Side-chain swaps in a minibinder for a gamma-glutamylcyclotransferase family protein

The target, from Limnohabitans sp. Rim8: MNYYIFIYGTLLPGLGLHPHMLGGLWVADARCHAHLYDLGEYPGMTRSMPGDPSCVTGEVYTVDESHLHRLDELEGLVPGNDEASLYLRQRITLVNPGNLLSFEVWGYFYNGSLTGCPRIHSGDYKEYLSCKFSGLRE

The starting binder, 85 residues long: QKFLSPEEFFKKNFERWEEALEFLKERLGGKNKEKIEEILEELKKQRKEFEKKMPEDEKVRLNFAFQAAKLLQKMLNKAFYDLSR

The target's site includes a short helix from His18 to Met21, loops bearing Pro13, Gly14, Gly16, Leu22, Gly23 and Gly24, and strands bearing Leu25, Trp26, Asp29 and Glu59. The binder lays its first helix across this surface, with its third helix alongside. All structures and binding outcomes here come from computation, not from experiment. Each variant is compared with the parent sequence, meaning the best design so far.

1. What do Leu76Met and Asn77Gln, in the binder's third helix, do together? Prediction: binding is essentially unchanged. Met76 only grazes target Leu22 and Gly23. The longer Gln77 hydrogen-bonds to target Asp64 and the Gly23 backbone, while binder Gln1 loses its backbone hydrogen bond to target Asn96. New contacts need not bring a net gain, and the parent sequence stays.

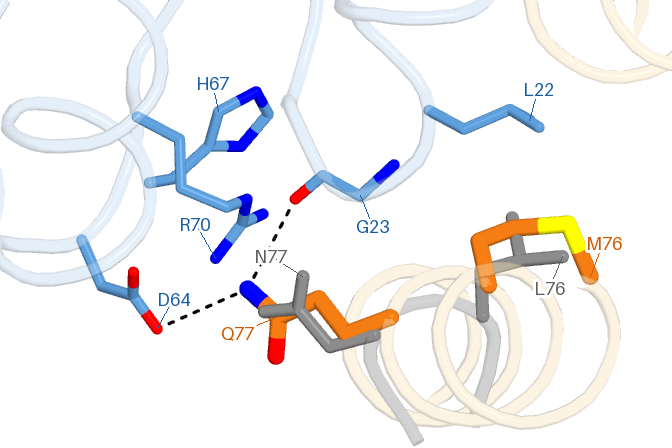
Asn77Gln and Leu76Met near target Leu22, Gly23 and Asp64, with old side chains gray, new ones orange and target residues blue. In every panel, a dashed line is a polar contact in that particular model; the text goes by what most predictions agree on, which may be fewer bonds.

2. How does Ala20Val, in the binder's first helix, fare? Prediction: binding is greatly reduced. Ala20 nestles against target His18 and Leu22, and with valine the model cannot place the binder reliably. The likely reason is that a methyl group fits this spot and a branched side chain crowds it.

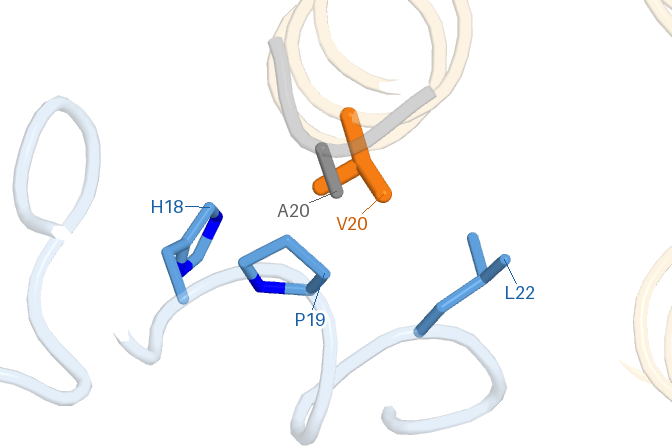
Ala20Val with target His18, Pro19 and Leu22.

3. What follows from Gln1Lys at the binder's tip, with Arg27Pro in its first helix? Prediction: the pair weakens binding. The backbone bond from position 1 to target Asn96 disappears, as does the light touch of Arg27 on target Gly16. Variant 1 lost that same bond at no net cost, so suspicion falls on proline, which disrupts helices, though neither swap is tested alone.

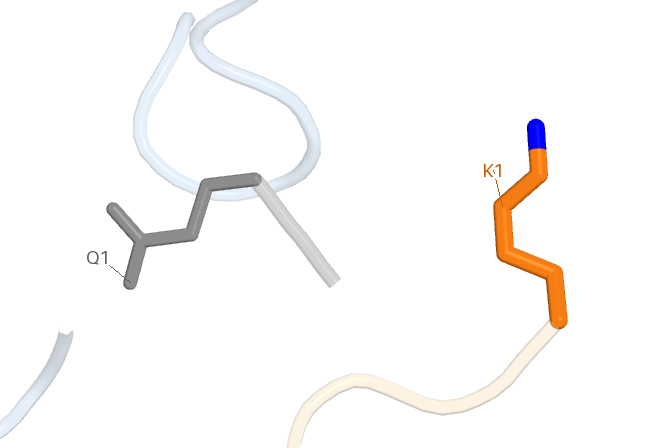
Gln1Lys, with the old binder laid onto the new pose and no target residue close enough to draw.

4. What about Phe23Thr, in the binder's first helix? Prediction: binding is improved. Phenylalanine lies against target Gly16 and Pro19, whereas threonine keeps only Pro19. Meanwhile binder Arg16 gains a salt bridge to target Asp29, and binder Glu19 meets target Gly14 and His18, although the Gln1 bond and binder Leu21's contact with target Leu22 vanish. Removing the bulky ring may let the helix settle better. This variant becomes the parent sequence.

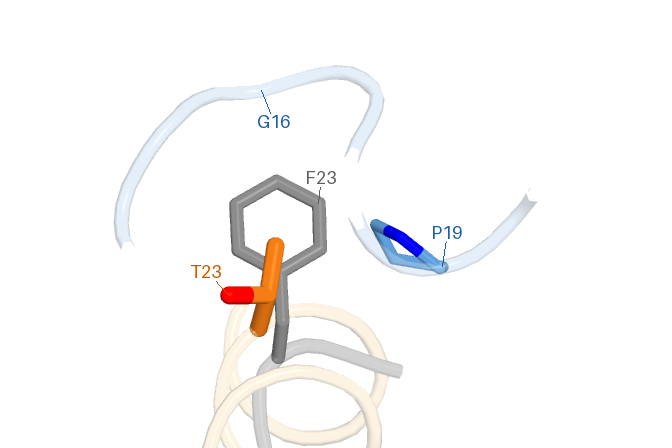
Phe23Thr with target Gly16 and Pro19.

5. What does Arg16Gln do in the binder's first helix? Prediction: it weakens binding sharply. Arginine rests against target Pro13, His18 and Trp26, hydrogen-bonds to His18 through its backbone, and forms salt bridges with target Asp29 and Glu59. Glutamine keeps the backbone bond and finds others, to target His18 and the Gly24 backbone. These neutral bonds apparently cannot replace a positive charge beside an acidic patch.

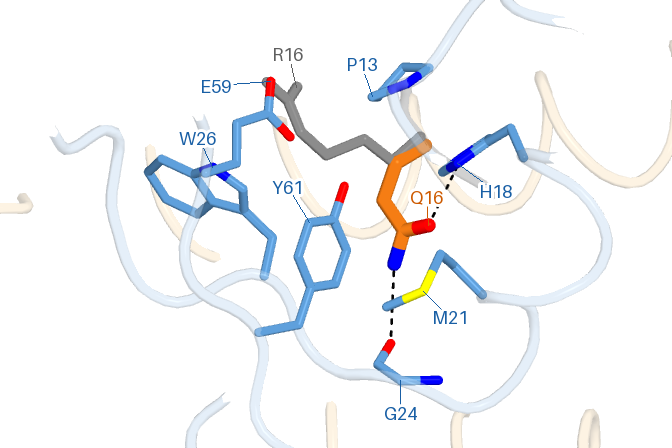
Arg16Gln with target Pro13, His18, Trp26, Glu59 and Tyr61.

6. What happens with Leu24Phe and Arg27Phe, both in the binder's first helix? Prediction: binding falls steeply. Phe24 still meets target Pro19, but Phe27 cannot make the hydrogen bond that Arg27 offers the target's Gly16 backbone in the current parent sequence. Binder Arg16 also loses target Asp29, and binder Trp17 loses target Leu22. The rings may disturb the seating of the helix, but their separate effects are unknown.

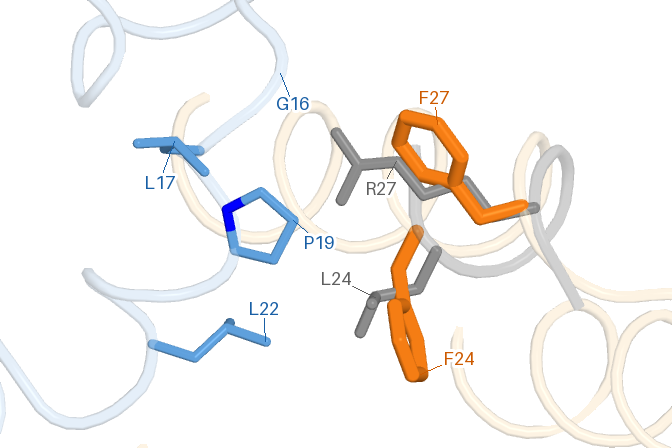
Leu24Phe and Arg27Phe with target Gly16, Leu17, Pro19 and Leu22.

7. How does the binder respond to Leu24Arg with Phe80Met, a swap in its third helix? Prediction: binding is reduced. Arg24 still touches target Pro19, and Met80, like the phenylalanine, touches target Leu22. The contacts therefore do not explain the loss, which could come from either swap.

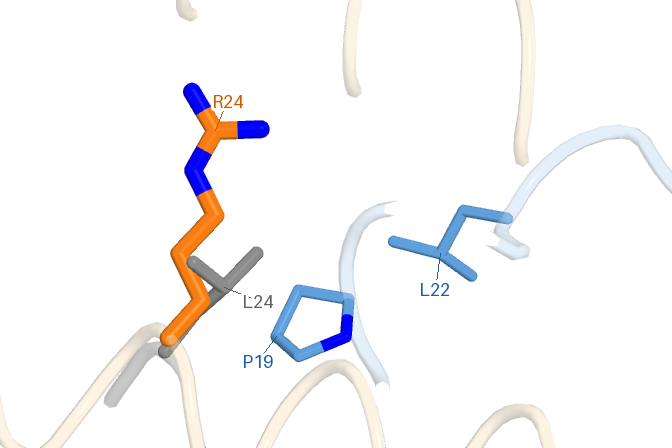
Leu24Arg with target Pro19 and Leu22.

8. What does the binder's Leu24Gln do by itself? Prediction: the swap weakens binding. Leucine sits firmly on target Pro19, while glutamine only brushes it, and a new contact between binder Phe3 and target Asn99 does not compensate. A polar amide is probably a poorer partner for proline's hydrocarbon ring.

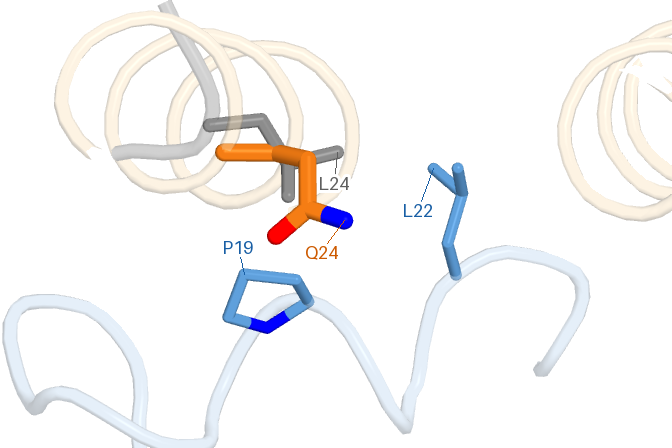
Leu24Gln with target Pro19 and Leu22.

9. What comes of Lys12Asp, early in the binder's first helix? Prediction: binding is severely reduced. Lysine lays its long chain against target Trp26 and pairs its charge with target Asp29. The variant yields no dependable model of the complex, plausibly because aspartate is too short to cover the ring and puts a negative charge near another one.

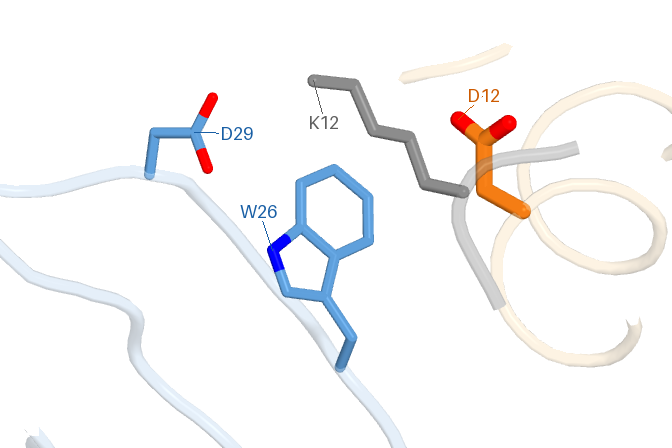
Lys12Asp with target Trp26 and Asp29.

10. Where does Ala20Pro leave the binder? Prediction: with much weaker binding. The snug contact of Ala20 with target His18 and Leu22 gives way to an uncertain arrangement. Proline, like valine, is bulkier than alanine close to the backbone, and it also removes a helical hydrogen bond. Both results suggest a tight spot that needs a small residue on a regular helix.

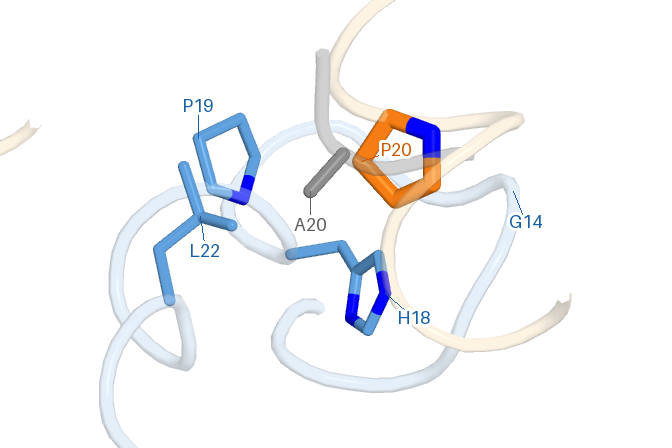
Ala20Pro, laid onto the earlier design's pose, with target Gly14, His18, Pro19 and Leu22.

11. And the binder's Leu24Arg on its own? Prediction: binding is reduced. Arginine makes only glancing contact with target Pro19, and binder Trp17 leaves target Leu25, though binder Thr23 reaches target Gly16. This swap could thus account for the loss in variant 7 without Phe80Met. Leucine's compact, nonpolar shape seems to suit Pro19 best.

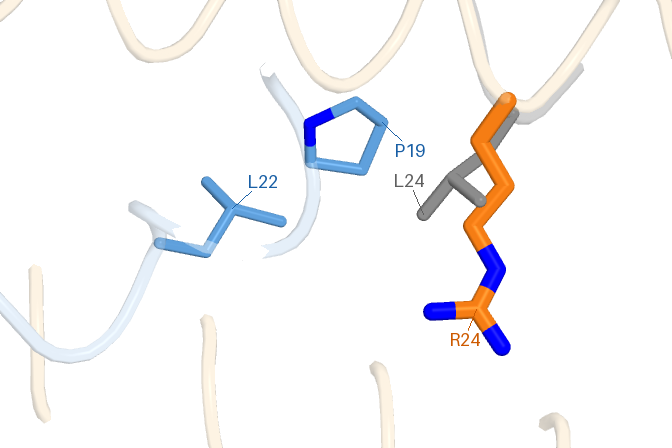
Leu24Arg with target Pro19 and Leu22.

12. What is the effect of Arg16His together with Leu76Asp in the binder? Prediction: a large drop in binding. Histidine hydrogen-bonds to target His18 and the Gly24 backbone and touches target Met21 and Tyr61, but the salt bridges are gone. The binder shifts, and its Gln73 loses a hydrogen bond to the target's Gly23 backbone. Position 76 has no lasting target contact before or after. The resemblance to Arg16Gln implicates histidine, although Asp76 may contribute.

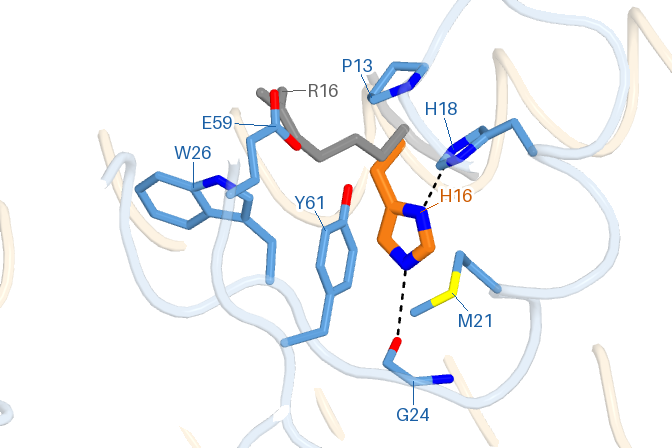
Arg16His with target Pro13, His18, Met21, Trp26, Glu59 and Tyr61.

13. How does a nonpolar residue, Arg16Leu, do at this binder position? Prediction: binding is greatly weakened. The model finds no convincing placement, so there are no new contacts to read. Leucine could in principle lie against target Pro13 or Trp26, but it has no charge for target Asp29 and Glu59.

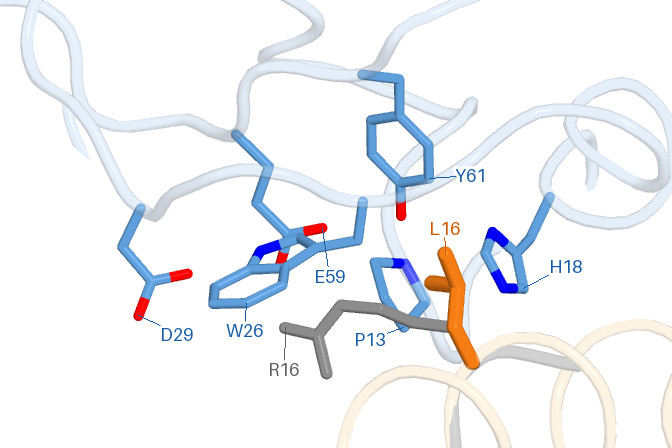
Arg16Leu, laid onto the earlier design's pose, with target Pro13, His18, Trp26, Asp29, Glu59 and Tyr61.

14. What about the longer, more flexible side chain of the binder's Arg16Met? Prediction: binding is strongly reduced, again without a reliable complex. Methionine mimics arginine's stalk but lacks its charged tip. Every replacement tried here gives up the salt bridges to target Asp29 and Glu59, which suggests that the charge is central.

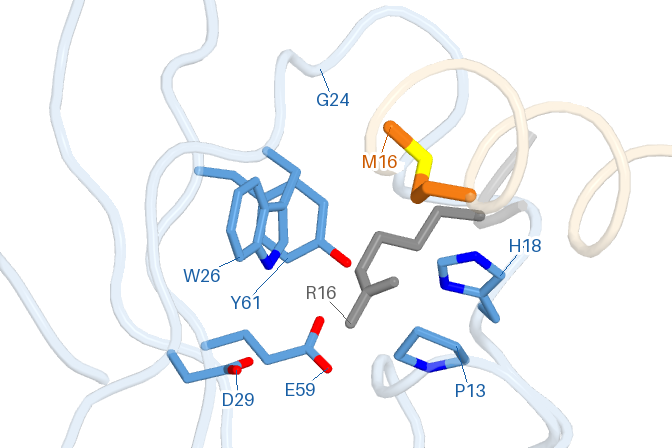
Arg16Met with target Pro13, His18, Trp26, Asp29 and Glu59.

15. What do Glu19Ala in the binder's first helix and Asn77Ala in its third do together? Prediction: they strengthen binding. Ala19 keeps target Pro13 but gives up Gly14 and His18, and Ala77 only skims target Gly23. Binder Gln73 loses its bond to that glycine's backbone, yet binder Leu76 now meets target Leu22, Thr23 meets target Gly16, and Phe3 meets target Asn99. Small, helix-favoring residues may allow a closer fit, though neither swap can be credited alone. Both enter the parent sequence.

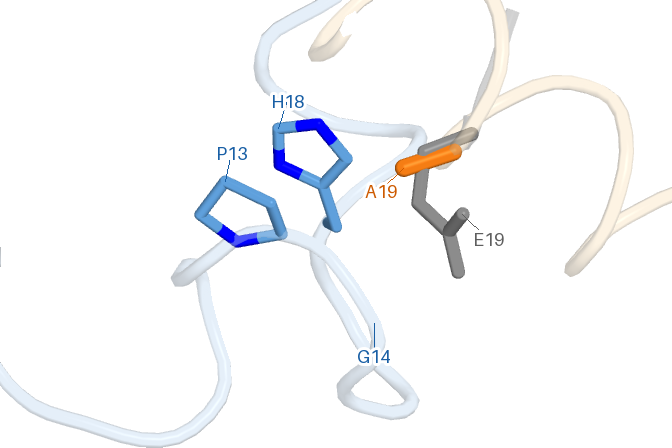
Glu19Ala with target Pro13, Gly14 and His18.

16. What does Lys70Gln do in the binder's third helix? Prediction: binding is about the same. Either side chain just grazes target Leu25, so the charge at this peripheral position seems to matter little. The parent sequence keeps its lysine.

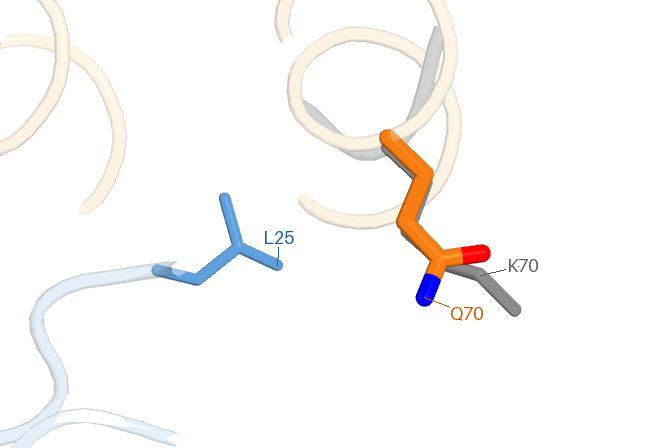
Lys70Gln with target Leu25.

17. How does Trp17Met, in the binder's first helix, fare? Prediction: binding is improved. Tryptophan presses against target Leu22 and Leu25, while methionine only brushes Leu22. Binder Gln73, however, leaves target Leu25 and hydrogen-bonds to the backbone of target Gly23 and Gly24. The slimmer side chain may give the third helix room to approach this loop. The swap is kept.

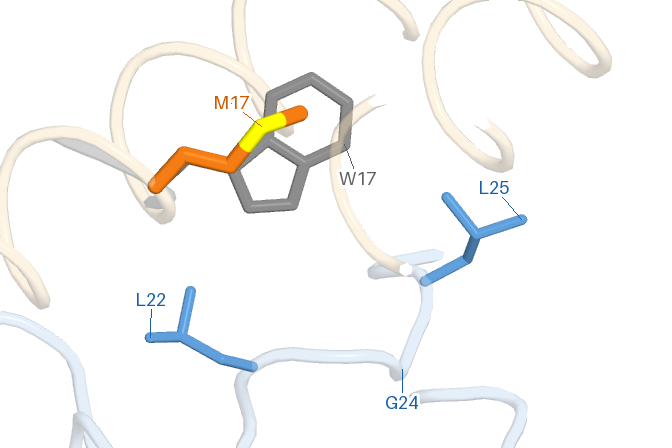
Trp17Met with target Leu22, Gly24 and Leu25.

The best design overall carries Trp17Met, Glu19Ala, Phe23Thr and Asn77Ala. Its interface is modelled with confidence, and its predicted binding is much improved over the start.

Its sequence: QKFLSPEEFFKKNFERMEAALETLKERLGGKNKEKIEEILEELKKQRKEFEKKMPEDEKVRLNFAFQAAKLLQKMLAKAFYDLSR

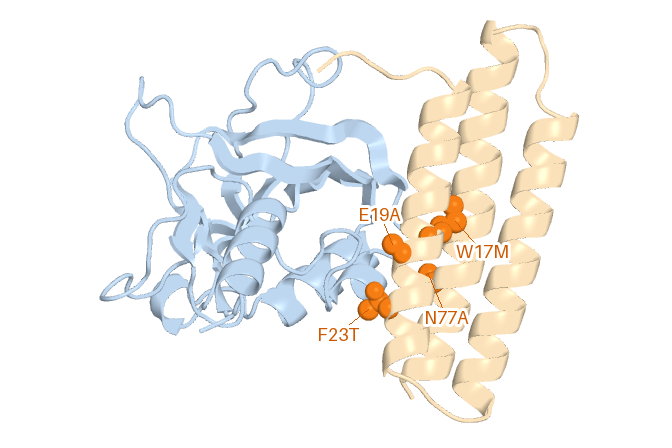
The final complex, with the target pale blue, the binder pale orange and side chains that differ from the start as orange spheres.

What does this target want from a binder? The predictions favor long, positively charged side chains facing its acidic patch: binder Arg16 for target Asp29 and Glu59, and binder Lys12 for target Asp29, with both also lying against target Trp26. They favor alanine at binder position 20, against target His18 and Leu22, and leucine at position 24, against target Pro19.

Around these, the final model has binder Leu4, Phe9 and Asn13 on target Trp26, with Asn13 also bonding to its backbone. From the binder's third helix, Phe66 meets target Leu25, Leu76 and Phe80 meet target Leu22, and the polar Gln73 bonds to the backbone of target Gly23 and Gly24. Most of these supporting positions are untested by single swaps.

Elsewhere the predictions favor less bulk: methionine at binder position 17, threonine at 23, and alanines at 19 and 77 as a pair. They argue against neutral residues at 16, aspartate at 12, valine or proline at 20, and polar or charged residues at 24. Proline or phenylalanine at 27 is also suspect, though each appears only alongside another swap.